Nanobody design against an archaeal UPF0147 protein

The target is DRN49_00640, a UPF0147 protein from Archaea. Its site is mostly helical, with hydrophobic, polar and charged side chains.

Target sequence: MVEDLSPARGSSLEESSSQSWEEKRDKAVQILEAVANDVGTPRNIRRAAKAAADELFNEKYTPAVRAANAIEMIEEIINDPNMPVFTRTQLWMAISILETIRSMPT

Starting binder, a 126-residue nanobody: QVQLVESGGGLVQAGGSLRLSCAASGNLGDIRLTGWYRQTPGSQRELVATILLARDSDAGNTNYVDSVKGRFTISGDNAKNTVYLQMSSLKPEDTAVYYCNLRMIPERTGEIYRYWGQGTQVTVSS

Modelled complex:
């Protein structure tokens, strides 16, 4: 347990700095699940988004490896010509978040 | 093809500020992910910040690594094809060569293209 750090502000302990990747994970998952659940999005893209979101919870790998795997899944379909512009933007937003997780020390 | 040129590095005292620029020449895709990275001798290149820019919008989605959050700001200027890194409250630990990286898809059906600049030195003295 990490209870040694107290910020000077006197607010809650949500500022436990080592856990910020989980907040980033949840943001990325929210985007990916929105894509996966949008019936207007082609099926292959929805499946890739769901797989990438699921990978971020794969406890057999470190967070950095999970992020790398998820990025790879997204990159396999990111250039699909049938992808709506809005969906491509969402997937790039997910990648940009995942890059900060991928770059964590392992 | 796209070329990236970084500028704005230099020598600055701790607590000071610098603004780095990454100017892109060439045809950019509709959606571009630009990242600033830094490297010290003997270490691997590390991510600092990213900005995702869409065509016709300077408002981009930004992300930062924890070590620079609150001190550095990444922003874009689509009219100039330029991405900036405003660095404040600089520390000796920020001393590094700073590189910009661009990822994009030039067409809807193409490969993801990746480009690096040649880097700009930032030196923060105590």
């Amino acid at each position: 347990m990490v209870e040694d750090l107290s910020p000077a502000r006197g607010s809650s302990l949500e500022e436990s700095s080592s856990q910020s990747w989980e907040e980033k994970r949840d943001k990325a998952v929210q985007i990916l699940e929105a894509v996966a659940n949008d019936v207007g999005t082609p099926r292959n893209i929805r499946r890739a988004a769901k797989a990438a979101a699921d990978e971020l919870f794969n406890e057999k790998y470190t967070p950095a490896v999970r992020a790398a795997n998820a990025i790879e899944m997204i990159e396999e379909i990111i250039n699909d010509p049938n992808m709506p512009v809005f969906t491509r933007t969402q997937l790039w937003m997910a990648i940009s978040i995942l890059e900060t997780i991928r770059s964590m020390p392992t | 093809q796209v070329q990236l040129v970084e500028s704005g590095g230099g020598l600055v005292q701790a607590g000071g500020s610098l603004r780095l620029s990454c100017a892109a020449s060439g045809n950019l895709g509709d959606i571009r992910l630009t990242g600033w990275y830094r490297q010290t001798p003997g270490s691997q290149r590390e991510l600092v910040a990213t900005i995702l820019l869409a065509r016709d919008s300077d408002a981009g989605n930004t992300n930062y690594v924890d070590s620079v959050k609150g001190r550095f700001t990444i922003s874009g200027d689509n009219a100039k094809n330029t991405v900036y890194l405003q660095m404040s409250s600089l520390k000796p630990e920020d001393t590094a060569v700073y590189y910009c990286n661009l990822r994009m898809i030039p067409e809807r059906t193409g490969e993801i293209y990746r480009y690096w600049g040649q880097g700009t030195q930032v030196t923060v003295s105590s």

The site includes the target's hydrophobic Ile78, Trp92 and Met93, acidic Glu75 and Glu99, and loop residue Asn79. Numbering runs sequentially along each chain, not by an antibody scheme. All structures and binding outcomes here are computed, not measured. Each mutant is made from, and compared with, the best binder so far, called the parent.

Mutant 1. Binder Ile31, in CDR1, rests against target Arg88, Thr89 and Trp92, while binder Glu111, in CDR3, grazes target Asn79. What effect does p.Ile31Gln + p.Glu111Thr have on affinity? Prediction: affinity increases, and this mutant becomes the parent. Gln31 still meets Arg88 and Trp92 and now hydrogen-bonds to Thr89, while Thr111 stays peripheral. Binder Thr50 and the Leu47 backbone gain hydrogen bonds to target Ser96 and Ser103, respectively. Glutamine's ability to both pack and hydrogen-bond may explain the gain, though neither change is tested alone.

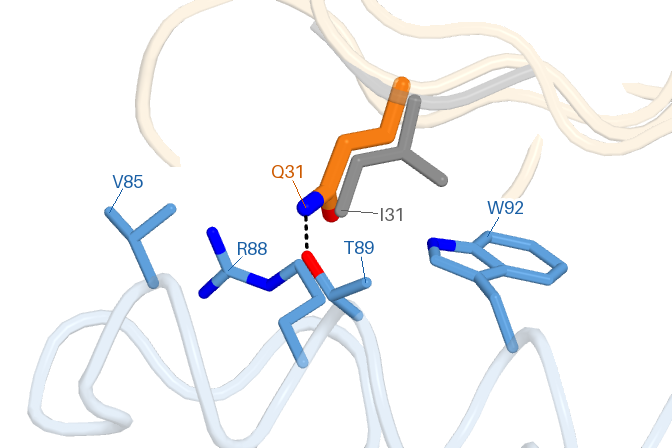
The p.Ile31Gln change, old side chain gray and new orange, with target Val85, Arg88, Thr89 and Trp92 in blue. Throughout, dashed lines are the polar contacts of just the one model drawn; the text follows the consensus of the predictions, so the two can differ.

Mutant 2. In CDR3, binder Arg103 forms salt bridges with target Glu75 and Glu99 and lies against Trp92. Binder Arg114 also pairs with Glu75. Rate p.Arg103Asn + p.Arg114Asn: helps, hurts, or neutral? Prediction: it hurts. The nanobody sits differently, with Asn103 hydrogen-bonding to target Thr89 and Gln90 and touching Met93, and Asn114 meeting target Phe86 and Thr89. Short, neutral side chains probably cannot anchor CDR3 at the glutamates.

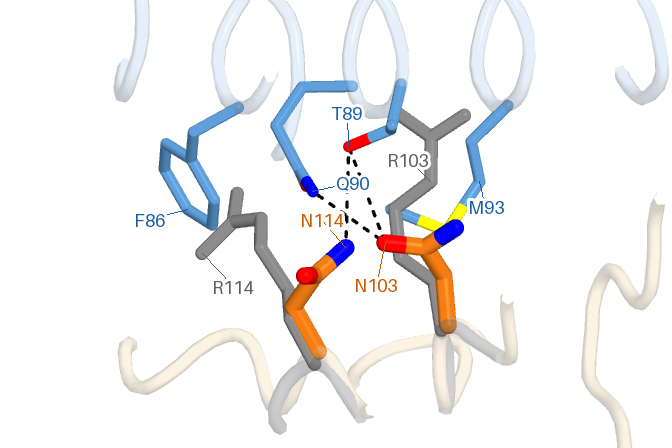
The p.Arg103Asn + p.Arg114Asn changes near target Phe86, Thr89, Gln90 and Met93, with the parent overlaid on the mutant's pose.

Mutant 3. Binder Gly110, in CDR3, hydrogen-bonds through its backbone to target Asn79. How does affinity respond to p.Gly110Asp? Prediction: it holds about steady, so the parent stays. Asp110 makes the same bond, which presumably needs no particular side chain.

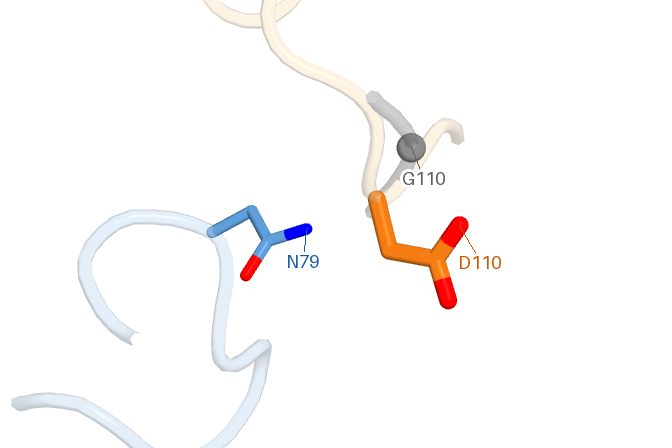
The p.Gly110Asp change beside target Asn79.

Mutant 4. Binder Leu52, in CDR2, contacts target Trp92 and Met93. Binder Ile105, in CDR3, nestles against target Ile78, Asn79 and Trp92. Does p.Leu52Tyr + p.Ile105Ser raise binding? Prediction: it doesn't; it lowers it greatly. Tyr52 keeps Trp92 but trades Met93 for packing and a hydrogen bond at target Thr89. Ser105 makes only a hydrogen bond to Asn79. The polar gains apparently cannot repay the lost hydrophobic packing.

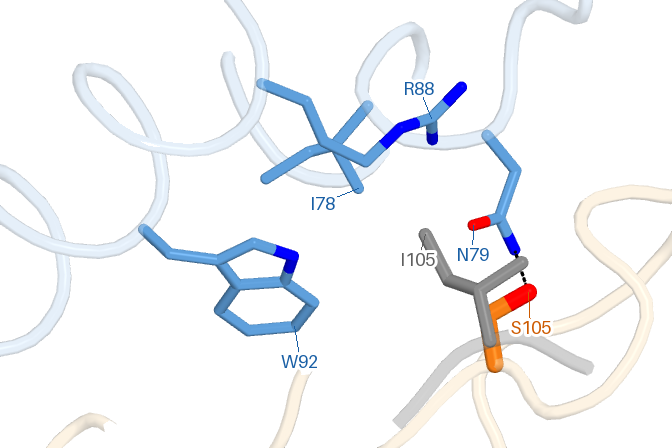
The p.Ile105Ser change with target Ile78, Asn79, Arg88 and Trp92.

Mutant 5. Binder Leu52 lies against target Trp92 and Met93, and the binder's Gly110 backbone bonds to target Asn79. Evaluate the effect of p.Leu52Ala + p.Gly110Arg. Prediction: affinity decreases. Both positions keep those partners, and Arg110 also reaches target Pro81, but the binder's Leu47 backbone loses its bond to target Ser103. Alanine may bury less hydrophobic surface, although a cost from the arginine cannot be excluded.

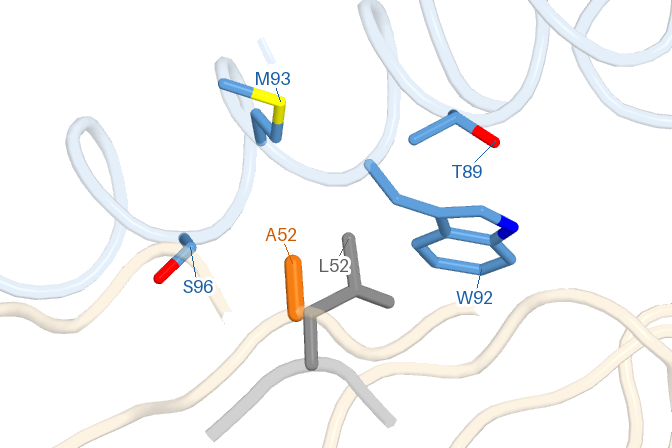
The p.Leu52Ala change with target Thr89, Trp92, Met93 and Ser96.

Mutant 6. Binder Ile105 sits among target Ile78, Asn79 and Trp92. Rate p.Ile105Phe: helps, hurts, or neutral? Prediction: it hurts badly. Phe105 retains Asn79 and Trp92 but loses Ile78, and binder Leu52 leaves target Met93. A new hydrogen bond from binder Tyr37 to target Glu99 does not compensate. Hydrophobicity alone seems insufficient: a flat ring probably fits this space less well than branched isoleucine.

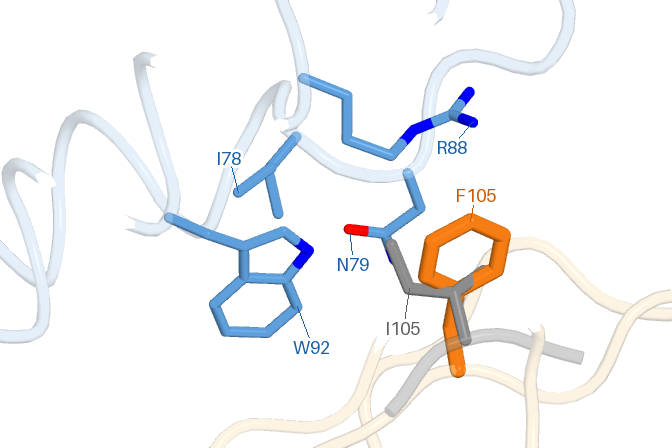
The p.Ile105Phe change with target Ile78, Asn79, Arg88 and Trp92.

Mutant 7. In CDR3, binder Thr109 brushes target Asn79, and binder Arg114 pairs with target Glu75. Describe how affinity responds to p.Thr109Ile + p.Arg114Trp. Prediction: it falls. Ile109 finds no lasting partner, and Trp114 only skims target Glu75, Glu99 and Arg102. The missing salt bridge is a plausible cause, though the changes are not separated.

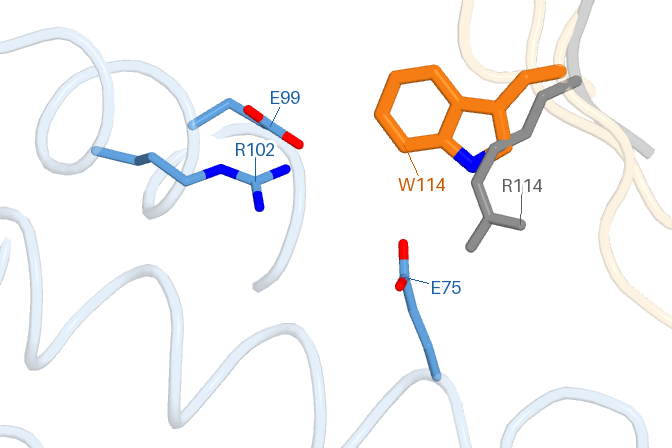
The p.Arg114Trp change with target Glu75, Glu99 and Arg102.

Mutant 8. Binder Gln31 touches target Arg88 and Trp92 and hydrogen-bonds to Thr89; its CDR1 neighbor Arg32 has no consistent target contact. Does p.Gln31Ile + p.Arg32Leu raise binding? Prediction: it doesn't; it lowers it sharply. No reliable bound arrangement emerges, so contacts cannot explain the loss. Since the starting binder accommodates Ile31, Arg32 may matter indirectly, perhaps by supporting the loop.

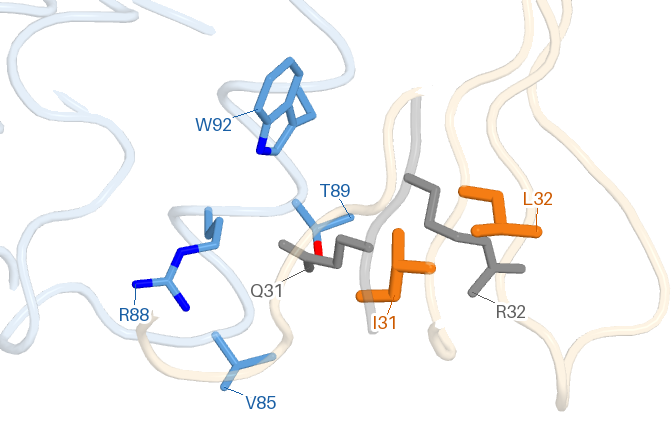
The p.Gln31Ile + p.Arg32Leu changes with target Val85, Arg88, Thr89 and Trp92.

Mutant 9. Binder Arg103 bridges target Glu75 and Glu99 and leans on Trp92, despite the like charge of target Arg102 nearby. What effect does p.Arg103His have? Prediction: affinity decreases greatly. The nanobody cannot be placed with confidence. Histidine, shorter and mostly uncharged, probably cannot span the two glutamates.

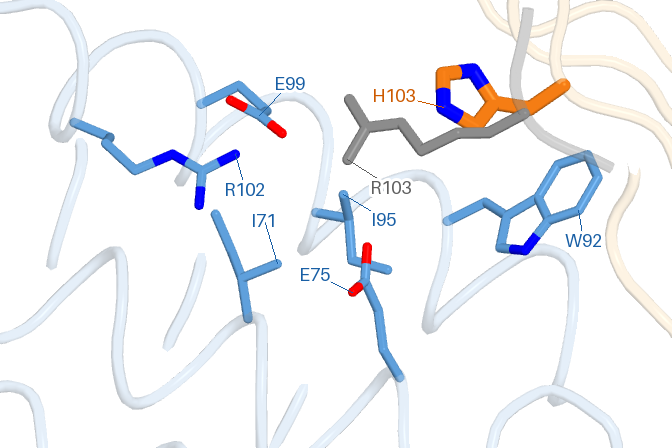
The p.Arg103His change with target Glu75, Trp92, Glu99 and Arg102.

Mutant 10. Binder Gln31 engages target Arg88, Thr89 and Trp92, while binder Thr111 just reaches target Asn79. Rate p.Gln31Ser + p.Thr111Ser: helps, hurts, or neutral? Prediction: it hurts. Ser111 remains marginal, and Ser31 keeps only a faint contact with Trp92. Serine is polar but may be too short for position 31, though the paired change leaves this uncertain.

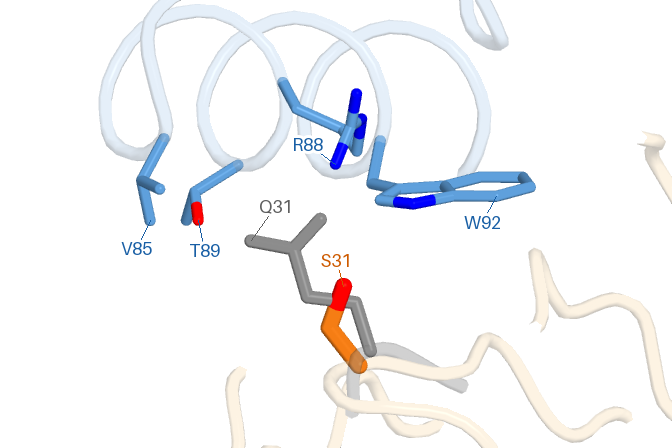
The p.Gln31Ser change with target Val85, Arg88, Thr89 and Trp92.

Mutant 11. Binder Leu52 rests on target Trp92 and Met93. How does affinity respond to p.Leu52Tyr alone? Prediction: it falls. Tyr52 again keeps Trp92, leaves Met93 and hydrogen-bonds to target Thr89, suggesting that the bulky ring suits this patch less well than leucine. The larger loss in mutant 4 implies that p.Ile105Ser adds its own cost there.

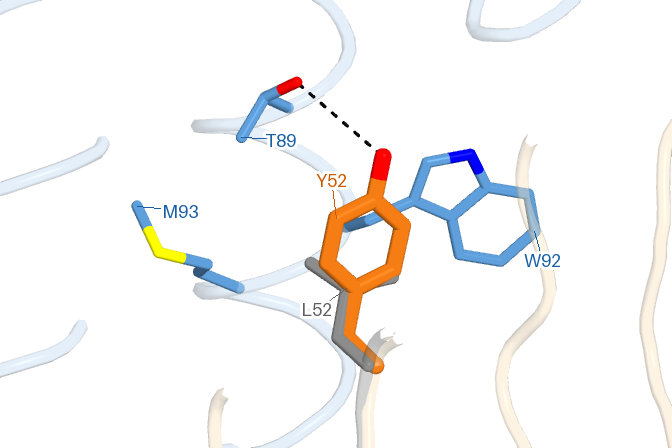
The p.Leu52Tyr change with target Thr89, Trp92 and Met93.

Mutant 12. Binder Ile105 contacts target Ile78, Asn79 and Trp92, and binder Ile112, also in CDR3, contacts target Glu75 and Ile78. Say whether p.Ile105Glu + p.Ile112Met raises binding. Prediction: it doesn't; binding drops steeply. Glu105 now lies against target Arg88 and Met112 against Trp92, so neither covers Ile78. Exposing that residue and bringing a charge into a hydrophobic cluster could both be costly.

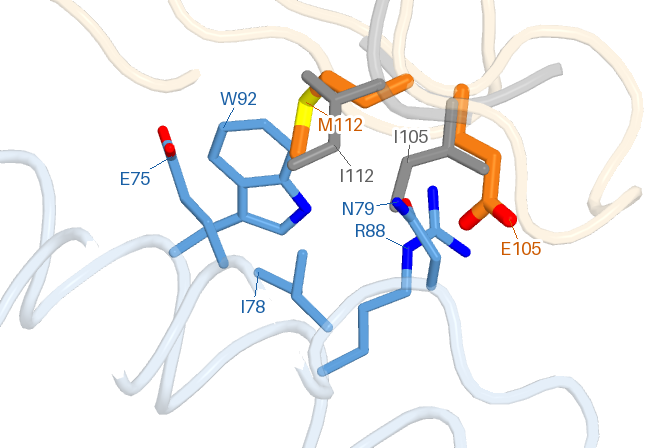
The p.Ile105Glu + p.Ile112Met changes with target Glu75, Ile78, Asn79, Arg88 and Trp92.

Mutant 13. Binder Gln31 meets target Arg88, Thr89 and Trp92, and binder Arg114 forms a salt bridge with target Glu75. Evaluate the effect of p.Gln31His + p.Arg114Lys. Prediction: affinity decreases. His31 keeps those partners, including the Thr89 hydrogen bond, but Lys114 hardly reaches Glu75. Binder Asp66 also loses its salt bridge to target Lys24, and binder Thr50 its bond to target Ser96. A weakened polar network may be responsible, and either change could cause it.

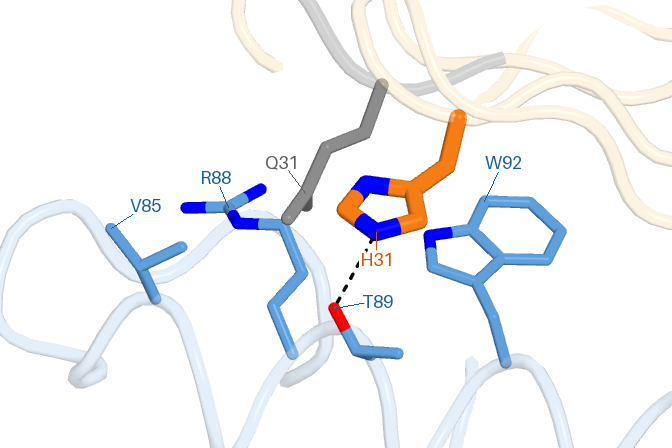
The p.Gln31His change with target Val85, Arg88, Thr89 and Trp92.

Mutant 14. Binder Ile112 lies against target Glu75 and Ile78. Rate p.Ile112Leu: helps, hurts, or neutral? Prediction: it helps, and this mutant becomes the parent. Leu112 keeps Glu75 and exchanges Ile78 for target Trp92. Binder Tyr37 gains a hydrogen bond to target Glu99, while binder Leu33 and Leu52 lose touch with target Ser96 and Met93, respectively. Moving the side chain's branch point probably improves the fit against the tryptophan.

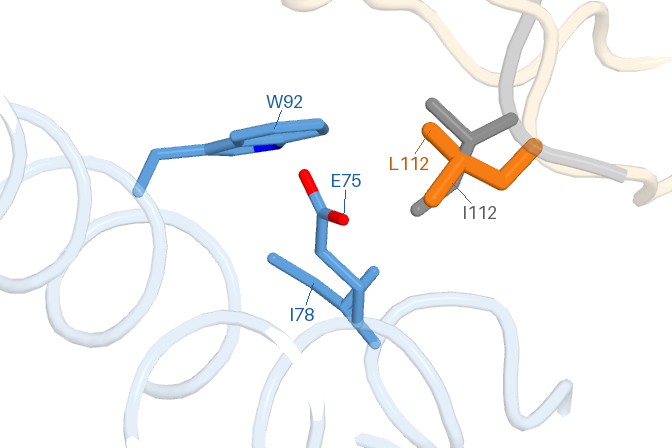
The p.Ile112Leu change with target Glu75, Ile78 and Trp92.

Mutant 15. Binder Arg114 still pairs with target Glu75. How does affinity respond to p.Arg114Lys? Prediction: it holds roughly steady, and the parent keeps arginine. Lys114 preserves the salt bridge here, unlike in mutant 13. Either positive side chain seems adequate, provided it reaches the glutamate.

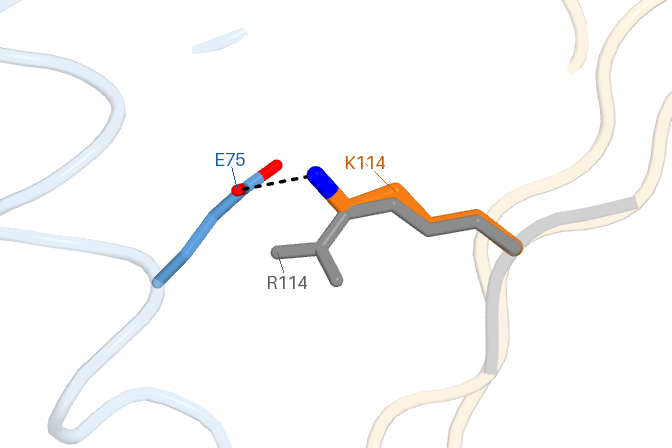
The p.Arg114Lys change beside target Glu75.

Mutant 16. In this parent, binder Leu52 rests on target Trp92 alone. Does p.Leu52Gln raise binding? Prediction: it doesn't; it lowers it greatly. Gln52 keeps Trp92 and hydrogen-bonds to the backbone of target Thr89, but binder framework residues Asn61 and Asn63 come away from target Met93 and Ile97. A polar amide may cost more to bury here than its hydrogen bond returns.

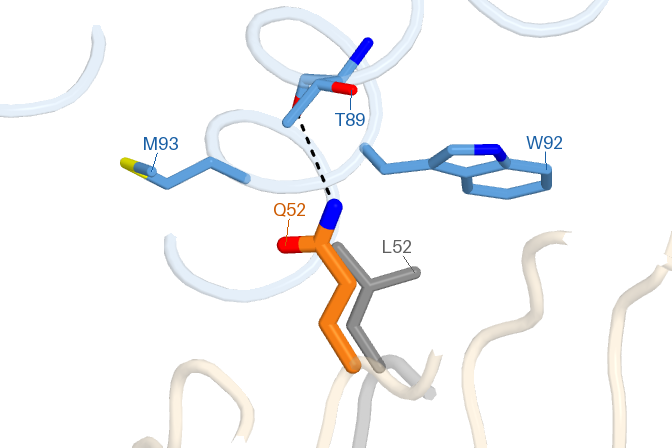
The p.Leu52Gln change with target Thr89, Trp92 and Met93.

Mutant 17. Binder Leu33, in CDR1, touches target Trp92 and Ile95, while binder Arg103 joins target Glu75, Glu99 and Trp92. What effect does p.Leu33Val + p.Arg103Ser have? Prediction: affinity decreases sharply. The complex is too uncertain for its contacts to be read. Losing arginine's charge and reach would agree with mutant 9, though the shorter valine may contribute.

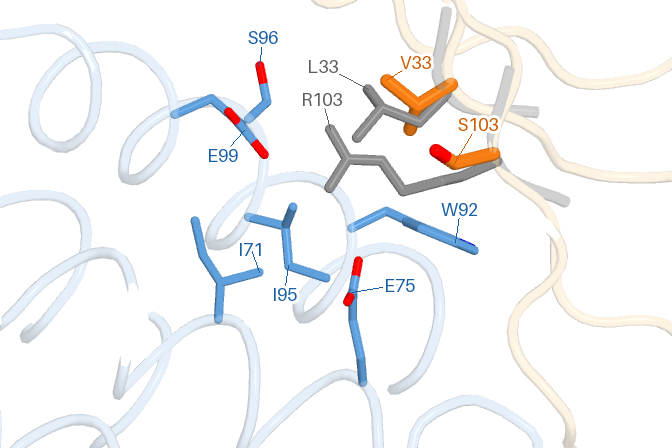
The p.Leu33Val + p.Arg103Ser changes, overlaid on the parent's pose, with target Glu75, Trp92, Ile95 and Glu99.

Mutant 18. Binder Met104, in CDR3, grazes target Trp92, and binder Arg114 pairs with target Glu75. Rate p.Met104Gln + p.Arg114Lys: helps, hurts, or neutral? Prediction: neutral, so neither change is kept. Gln104 is just as peripheral, and Lys114 maintains the salt bridge, which probably explains the tolerance.

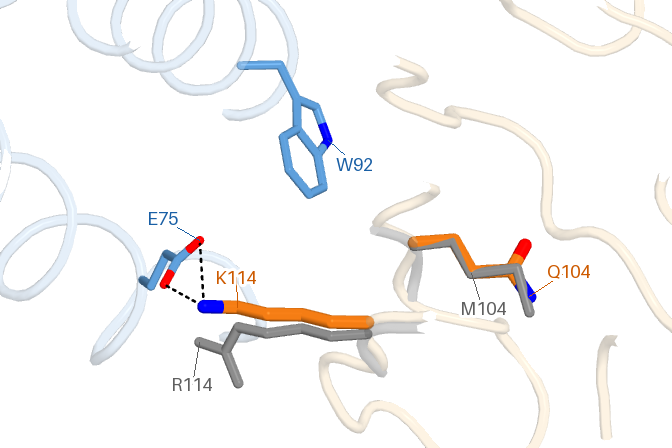
The p.Met104Gln + p.Arg114Lys changes with target Glu75 and Trp92.

Mutant 19. Binder Thr34, in CDR1, and Ala54, in CDR2, make no persistent contact with the target. How does affinity respond to p.Thr34Val + p.Ala54Ile? Prediction: it rises, and both changes are kept. Val34 stays off the interface and Ile54 only brushes target Thr89, so their own contacts explain little. Binder Gln31, however, gains packing against Thr89 and a hydrogen bond to the backbone of target Val85. One or both changes may help position the loops.

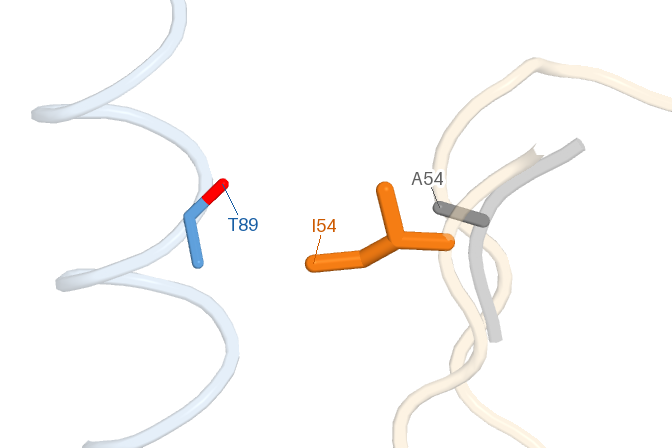
The p.Ala54Ile change beside target Thr89.

Mutant 19 is the best design overall, with a confidently modelled interface and far better predicted binding than the starting nanobody. It carries p.Ile31Gln + p.Thr34Val + p.Ala54Ile + p.Glu111Thr + p.Ile112Leu.

Final sequence: QVQLVESGGGLVQAGGSLRLSCAASGNLGDQRLVGWYRQTPGSQRELVATILLIRDSDAGNTNYVDSVKGRFTISGDNAKNTVYLQMSSLKPEDTAVYYCNLRMIPERTGTLYRYWGQGTQVTVSS

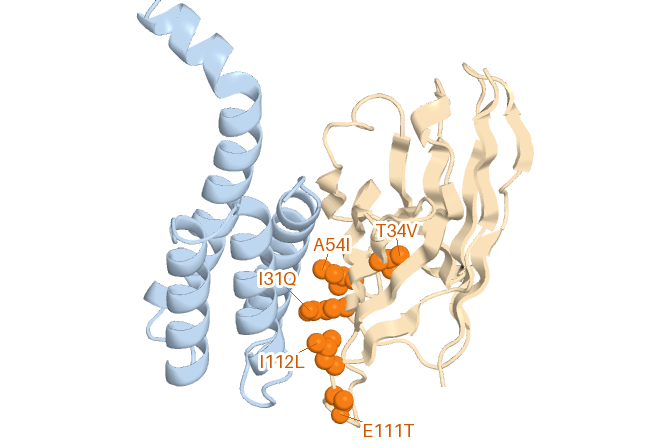
The whole final complex, target pale blue and binder pale orange, with side chains that differ from the start as orange spheres.

The predictions favor a binder that surrounds target Trp92 with well-fitted aliphatic side chains: Leu33, Leu52, Ile105 and Leu112, with Ile105 also covering target Ile78. Beside that cluster, they favor arginine at binder position 103 to span target Glu75 and Glu99, and arginine or lysine at 114 to pair with Glu75. At binder position 31 they favor glutamine, long enough to pack while hydrogen-bonding to target Thr89. Binder Val34 and Ile54 are favored as a pair, perhaps indirectly, while framework residues Tyr37, Leu47, Asn61, Asn63 and Asp66 extend the modelled interface but are never varied.

The predictions tolerate aspartate at binder position 110 and glutamine at 104. They argue against aromatic or polar replacements at 52 and 105, and against removing the positive charge at 103 or 114. Paired changes also suggest caution about shrinking 31 or 52, or replacing Arg32. Around the target's tryptophan, they favor keeping a close hydrophobic fit over trading it for a new hydrogen bond.